Mutating a nanobody against a Chitinophaga PLAT domain-containing protein

The nanobody covers a surface where a largely hydrophobic strand, two loops and a short, charged helix come together. The target is a PLAT domain-containing protein from Chitinophaga, possibly a single domain of it. All structures and effects described here come from prediction and may not reflect real binding.

Target sequence: MMKHTLRVPGKALLATALFGIFLAACNDDDSPTPPPKRTKEYAFTVSTGTGGGKVTAKELTDSTFDLILRIDKSTRDTTYKFDLYKGKKEDGTLELFQTIGSIKSETTGAAIEAKWAGVKSVTVDGVTKKFNYDSLLKYKAFARVAFVRKDVTPNKDSIVAIGNIGGSAQ

Starting nanobody, numbered sequentially along the chain: DVQLQASGGGSVQAGGSLRLSCVASQNISDLFSMGWYRQVPGSQRERVALILGFFGTAAGSVEGRFTISRDNAKNSIYLQMNNLKPEDSAVYYCRAVAADSYWGQGTQVTVSS

The predicted pose of the binder on its target:
Amino acid sequence: MMKHTLRVPGKALLATALFGIFLAACNDDDSPTPPPKRTKEYAFTVSTGTGGGKVTAKELTDSTFDLILRIDKSTRDTTYKFDLYKGKKEDGTLELFQTIGSIKSETTGAAIEAKWAGVKSVTVDGVTKKFNYDSLLKYKAFARVAFVRKDVTPNKDSIVAIGNIGGSAQ
Amino acid sequence: DVQLQASGGGSVQAGGSLRLSCVASQNISDLFSMGWYRQVPGSQRERVALILGFFGTAAGSVEGRFTISRDNAKNSIYLQMNNLKPEDSAVYYCRAVAADSYWGQGTQVTVSS
Repeated sequence: MMKHTLRVPGKALLATALFGIFLAACNDDDSPTPPPKRTKEYAFTVSTGTGGGKVTAKELTDSTFDLILRIDKSTRDTTYKFDLYKGKKEDGTLELFQTIGSIKSETTGAAIEAKWAGVKSVTVDGVTKKFNYDSLLKYKAFARVAFVRKDVTPNKDSIVAIGNIGGSAQ
Repeated sequence: DVQLQASGGGSVQAGGSLRLSCVASQNISDLFSMGWYRQVPGSQRERVALILGFFGTAAGSVEGRFTISRDNAKNSIYLQMNNLKPEDSAVYYCRAVAADSYWGQGTQVTVSS
């Protein structure tokens, strides 16, 4: 009893190795704050009248992140779809990776955004995999913002912003 | 089904220009993308230019020489080809993407030295 508790040699003998501890033990003290959370922005190419826009990836923890898709100007009573597609926008194909959101603008000229919040996994082809900030940076995708055109039948989307993200962005 | 009719091919000397047209049977604003591809015998079709709504781009091999455009009122896309080179000789196809891909009949472009 006494010998196990009092004689944890790692502790006692590392007292002199305190220097050696370490500087490693000191490393623990020397890093009282967690590592800075990372942020990356990707530019949208936007249509005339949209003003601008971007995609922002914000690391929350080692295993989670937010992705925020923003356009700077919207039209009142218009519903905007925010989605991620596989590959590069230059491929000319449309294969859904992730639906982010559908936002109705209430005010002409107002910025709108959709957030893919607290992301830690994705499900692709029925398989759920871990998906963190580093996964996002490597995954080949593009973001698209489009509004629903209700003046045609069937209703169709009109693209207002598009941009490569992750592995598709260079 | 989307039907596409390409035209404007022909023979031209190197350095010359041609403009290809592609008329769609549906409103082109209802399509996800449209584009121009080309093929020489024995090769795969290669993308030459793409238009995605307001976004248009040309392949690196023809960048600065070829420009894609669209006219929604005429339900058409165009390929303006400038400073043509013999290696641009090919059959040119237009493509539309919606739920599926649709291809037009090819139009021959022949560039002589």

In the starting model, the binder's CDR1 lays F32 against the target's G92–L94 loop and hydrogen-bonds through S33 to the G92 backbone. In CDR2, F54 rests between the target's T45–S47 loop and I159–A161 strand, while L50, L52 and F55 reach the helix at K89 and E90. Each mutant is built on the running best and compared with it. All mutations are in the binder.

The thing to know about S33D, in CDR1, is that it is predicted to weaken the interaction. Serine's hydrogen bond to the target's G92 backbone gives way to a complex that cannot be modelled reliably. A carboxylate cannot donate a hydrogen bond as a hydroxyl does, and may fit poorly so near the target's main chain.

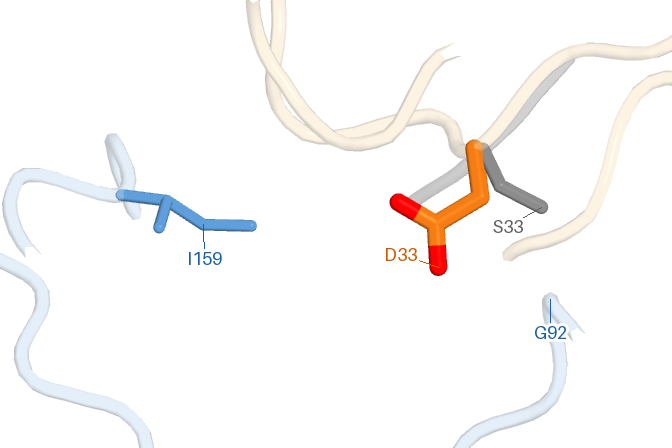
S33D laid onto the earlier pose near G92 and I159, with the old side chain gray, the new one orange and target residues blue. In every panel, a dashed line is a polar contact in that particular model; the text follows the consensus of the predictions, so the two can differ.

The mutant combining F32Y in CDR1 with F54T and F55D in CDR2 is expected to engage the target less strongly than the running best. These phenylalanines cover the target's G92 loop, its hydrophobic strand, and T45 and K89, and no dependable pose emerges once they change. Losing two CDR2 rings is a plausible cause, but the mutations cannot be separated.

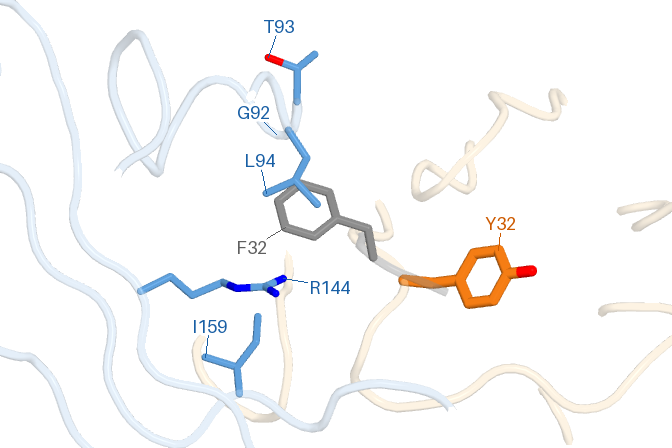
F32Y laid onto the earlier pose, beside target G92, T93, L94, R144 and I159.

With L52F, in CDR2, predicted binding worsens. Leucine lies against the target's K89, whose long stem offers a nonpolar surface, but the phenylalanine mutant has no clear placement. The site may have too little room for a rigid ring.

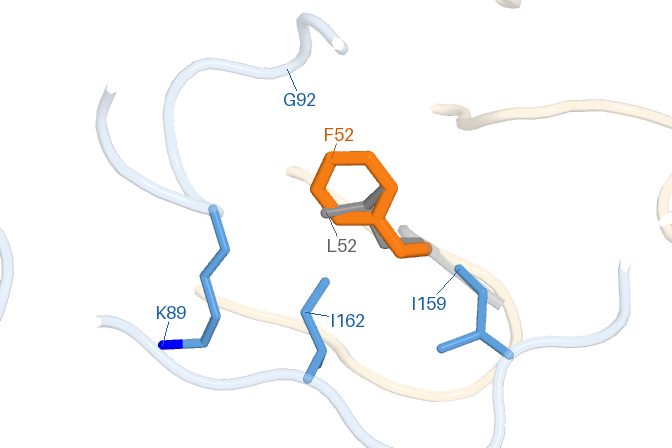
L52F with target K89, G92, I159 and I162.

Grafting S33Y onto the running best loosens its modelled grip. Tyrosine keeps a hydroxyl but holds it much farther out than the serine that bonds to the target's G92, and the pose becomes uncertain. Together with S33D, this suggests that the position needs a small hydrogen-bond donor.

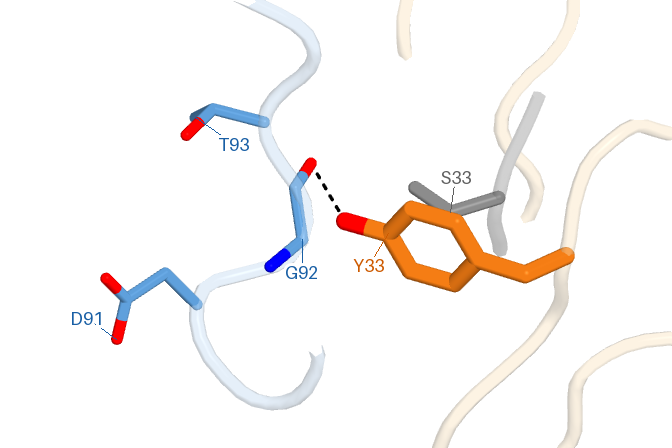
S33Y with target D91, G92 and T93.

The pairing of D30Y in CDR1 with F54Y in CDR2 is predicted to weaken the interaction. It removes a negative charge beside the target's K156 and adds a hydroxyl to the ring lying on the hydrophobic strand. Either could be costly, and the model gives no trustworthy arrangement to tell them apart.

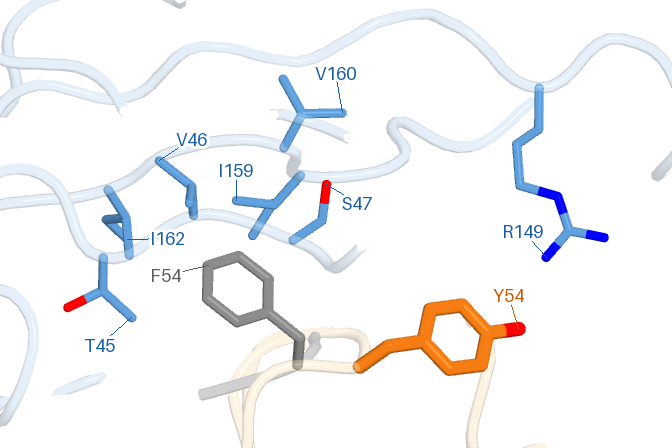
F54Y with target T45–S47, R149, I159, V160 and I162.

The mutant carrying F32Y and L52I is expected to engage the target more strongly than the running best. Y32 keeps the old ring's contacts with the target's G92, T93 and L94 and also reaches I159, while I52 trades K89 for I162. Both now touch nonpolar side chains of the strand, which may explain the gain, though neither can be credited alone. Both mutations are carried forward.

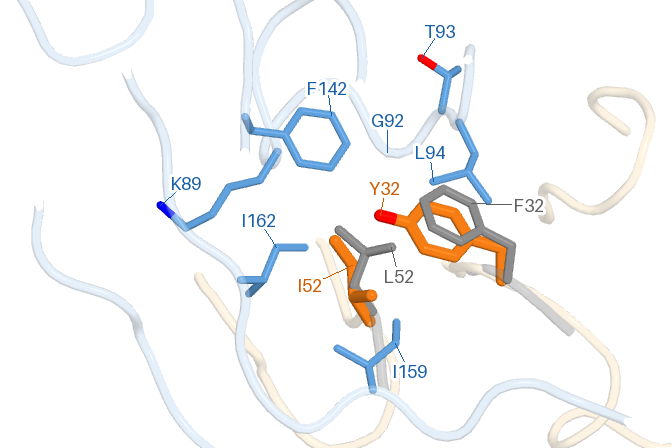
F32Y and L52I among target K89, G92–L94, F142, I159 and I162.

When L50R, I52L and F55W enter CDR2 together, computed binding worsens sharply. In the running best, L50 lies against the target's E90 and G92, and I52 and F55 against I162. The mutant cannot be placed with any certainty. Arginine might seem a natural partner for E90, but it and tryptophan both add bulk to what may be a close fit.

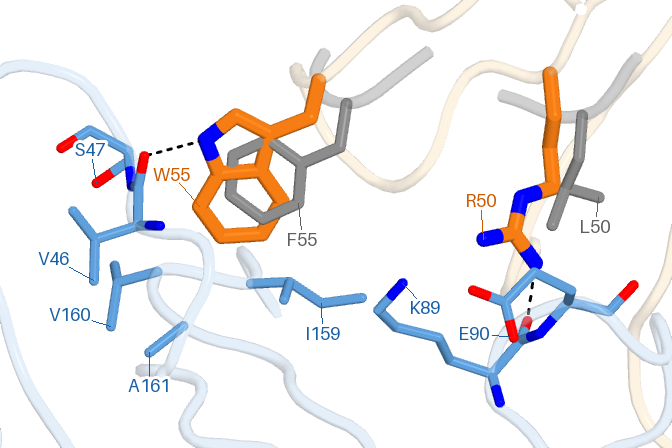
F55W and L50R with target V46, S47, K89, E90 and I159–A161.

Adding S29D in CDR1 and T57H in CDR2 greatly loosens the predicted grip. S29 only grazes the target's K156, and T57 its E90, yet the mutant has no reliable pose. Such light contacts do not explain so large a loss, and an acid placed near a lysine evidently guarantees nothing.

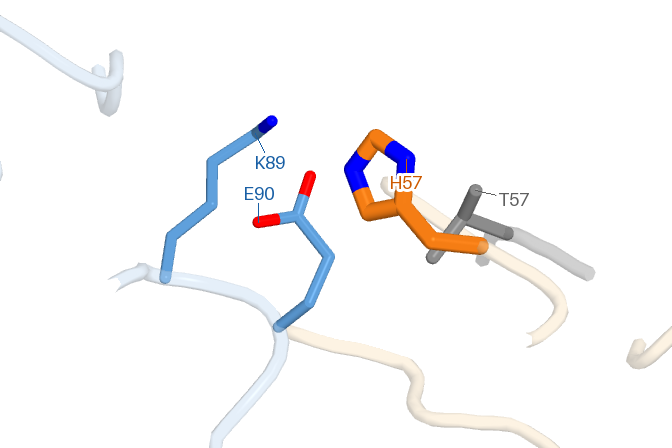
T57H near target K89 and E90.

The combination of Y32W, I52Y and the CDR3 mutation R95H is predicted to weaken the interaction severely. It enlarges both residues that reached the strand and shortens the arginine, which in the running best hydrogen-bonds to the target's D91 backbone. The resulting complex is ill defined. Crowding and a lost hydrogen bond are both possible causes.

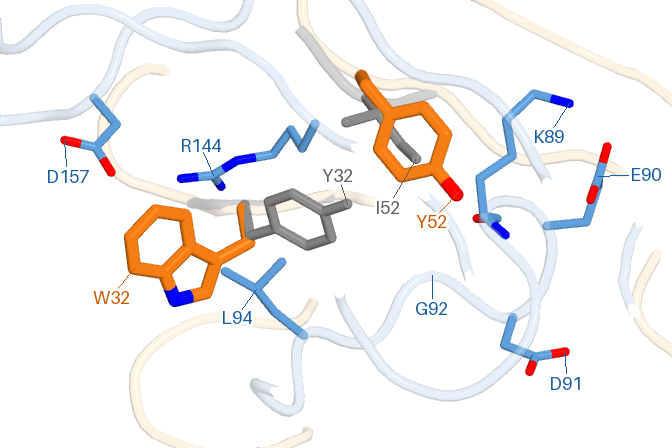
Y32W and I52Y laid onto the earlier pose, near target K89–G92, L94, R144 and D157.

The mutant with Y32Q and S33P in CDR1 and S101W in CDR3 is expected to bind less strongly than the running best, and it adopts a different pose. Q32 and P33 leave the target's G92 loop and merely brush the strand, and proline cannot donate serine's hydrogen bond. W101 gains contact with the target's K156, apparently too little to compensate.

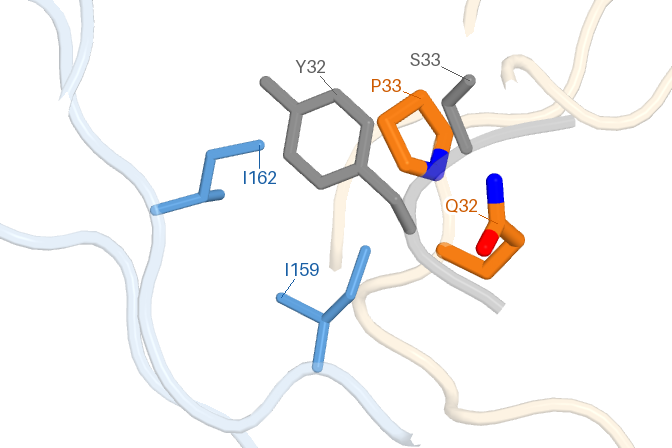
Y32Q and S33P near target I159 and I162, with the old binder laid onto the new pose.

With Y32L alone, predicted binding falls steeply. Tyrosine spans the target's G92–L94 loop and I159, whereas the leucine mutant finds no convincing placement. Being hydrophobic thus seems insufficient here. A flat, six-membered ring probably suits the exposed backbone around a glycine better than a branched chain does.

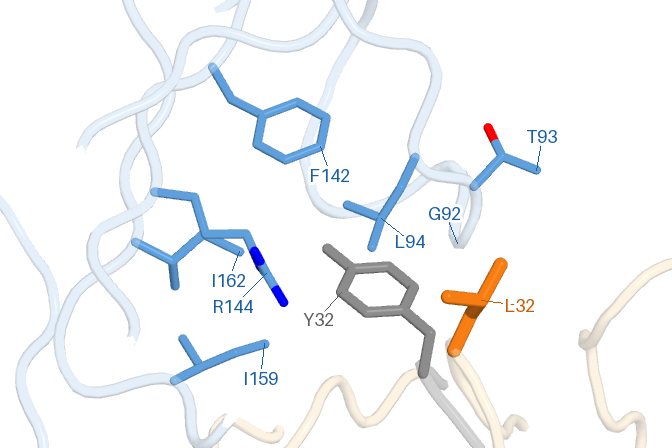
Y32L with target G92–L94, F142, R144, I159 and I162.

Grafting D30Y and Y32E onto the running best loosens its modelled grip dramatically. D30 forms a salt bridge with the target's K156, which tyrosine cannot make, and glutamate puts a charge where the ring covered the loop and I159. No credible pose remains, and either mutation could be responsible.

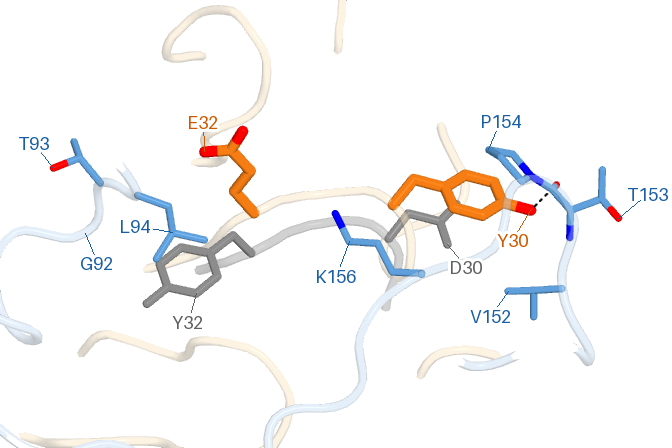
Y32E and D30Y with target G92–L94, V152–P154 and K156.

The thing to know about I28V, in CDR1, is that it is predicted to strengthen the interaction. Neither isoleucine nor the slightly smaller valine makes consistent contact with the target, so contacts do not account for the gain. An effect on the shape of CDR1 is one possibility. V28 joins the running best.

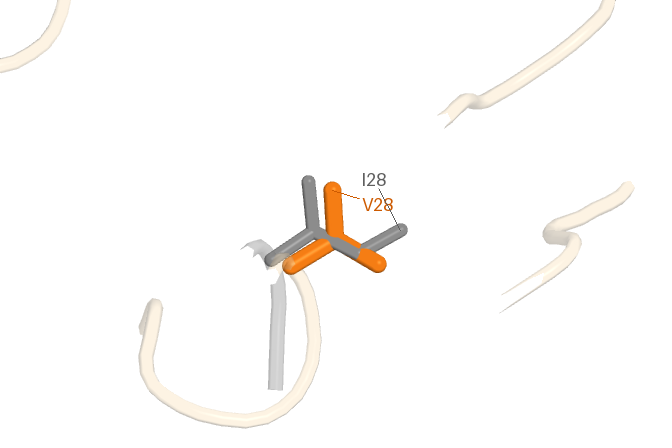
I28V, with no target residue near enough to be drawn.

The T57S mutant is expected to engage the target about as strongly as the running best. Both side chains just skim the target's E90 from CDR2, and serine keeps the hydroxyl, so threonine's methyl group seems to matter little. T57 stays.

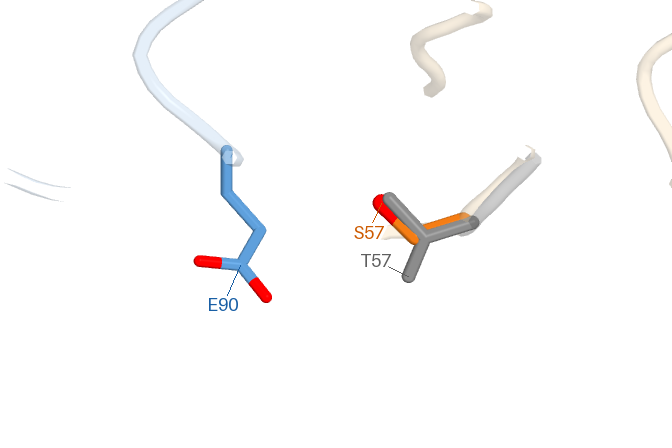
T57S beside target E90.

With L31F in CDR1, G56I in CDR2 and S101I in CDR3, computed binding improves greatly. Positions 31 and 56 have no lasting contact with the target before or after, and I101 gains only a light touch on its T93. That hardly explains the size of the change. The larger side chains might steady the binder's loops, but their contributions cannot be separated. All three are carried forward.

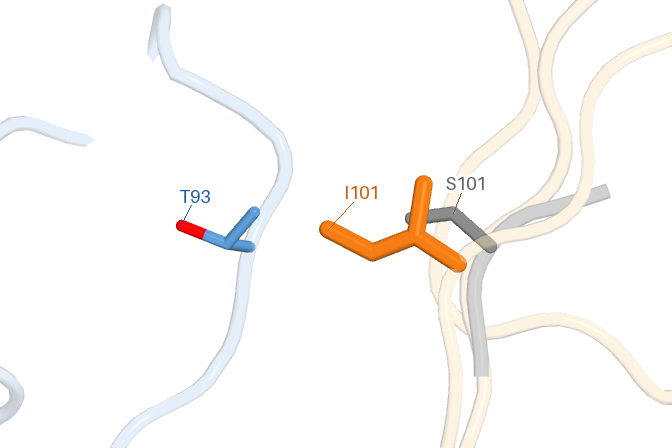
S101I beside target T93.

Putting F54R into the running best greatly loosens its predicted grip. Phenylalanine fills the space between the target's T45–S47 and I159–A161, while arginine keeps only S47 and adds a hydrogen bond to S158. Its neighbours shift too: L50 loses the target's E90 and G92, I52 gains G92, and F55 leaves K89 for V46 and S47. A new polar bond appears to be a poor exchange for broad hydrophobic contact.

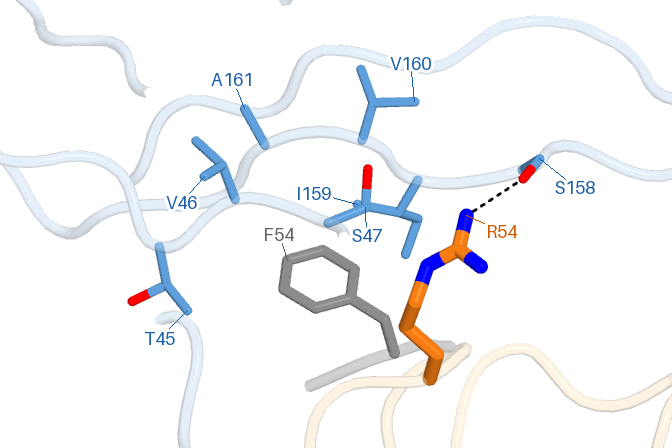
F54R with target T45–S47 and S158–A161.

The best design overall carries I28V, L31F, F32Y, L52I, G56I and S101I. It is predicted to bind far better than the starting nanobody, and its interface is modelled with confidence.

Final sequence: DVQLQASGGGSVQAGGSLRLSCVASQNVSDFYSMGWYRQVPGSQRERVALIIGFFITAAGSVEGRFTISRDNAKNSIYLQMNNLKPEDSAVYYCRAVAADIYWGQGTQVTVSS

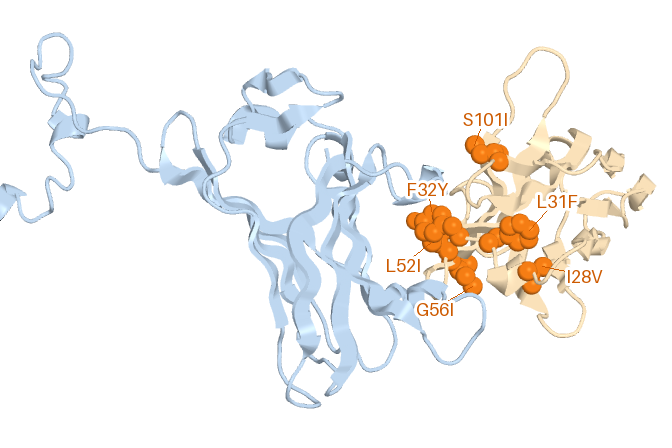
The final complex, with the target pale blue, the binder pale orange and the side chains that differ from the start as orange spheres.

The predictions favor a binder that covers this target's nonpolar surface with closely fitting side chains. Position 54 wants phenylalanine between the target's T45–S47 loop and I159–A161 strand, and position 32 wants tyrosine, or the original phenylalanine, over G92–L94. Isoleucine suits position 52 against I162, flanked by L50 and F55, though the evidence for these comes from combined mutations.

Around that core, the favored design keeps a small serine at 33 bonded to the target's G92 backbone, R47 and R95 bonded to the backbones of E90 and D91, and S29 and D30 paired with K156. It also benefits from V28 and the group F31, I56 and I101, which make little or no contact. The predictions argue against charge or bulk at 33, an aromatic ring at 52, losing the ring at 32, and trading the ring at 54 for a polar or charged side chain.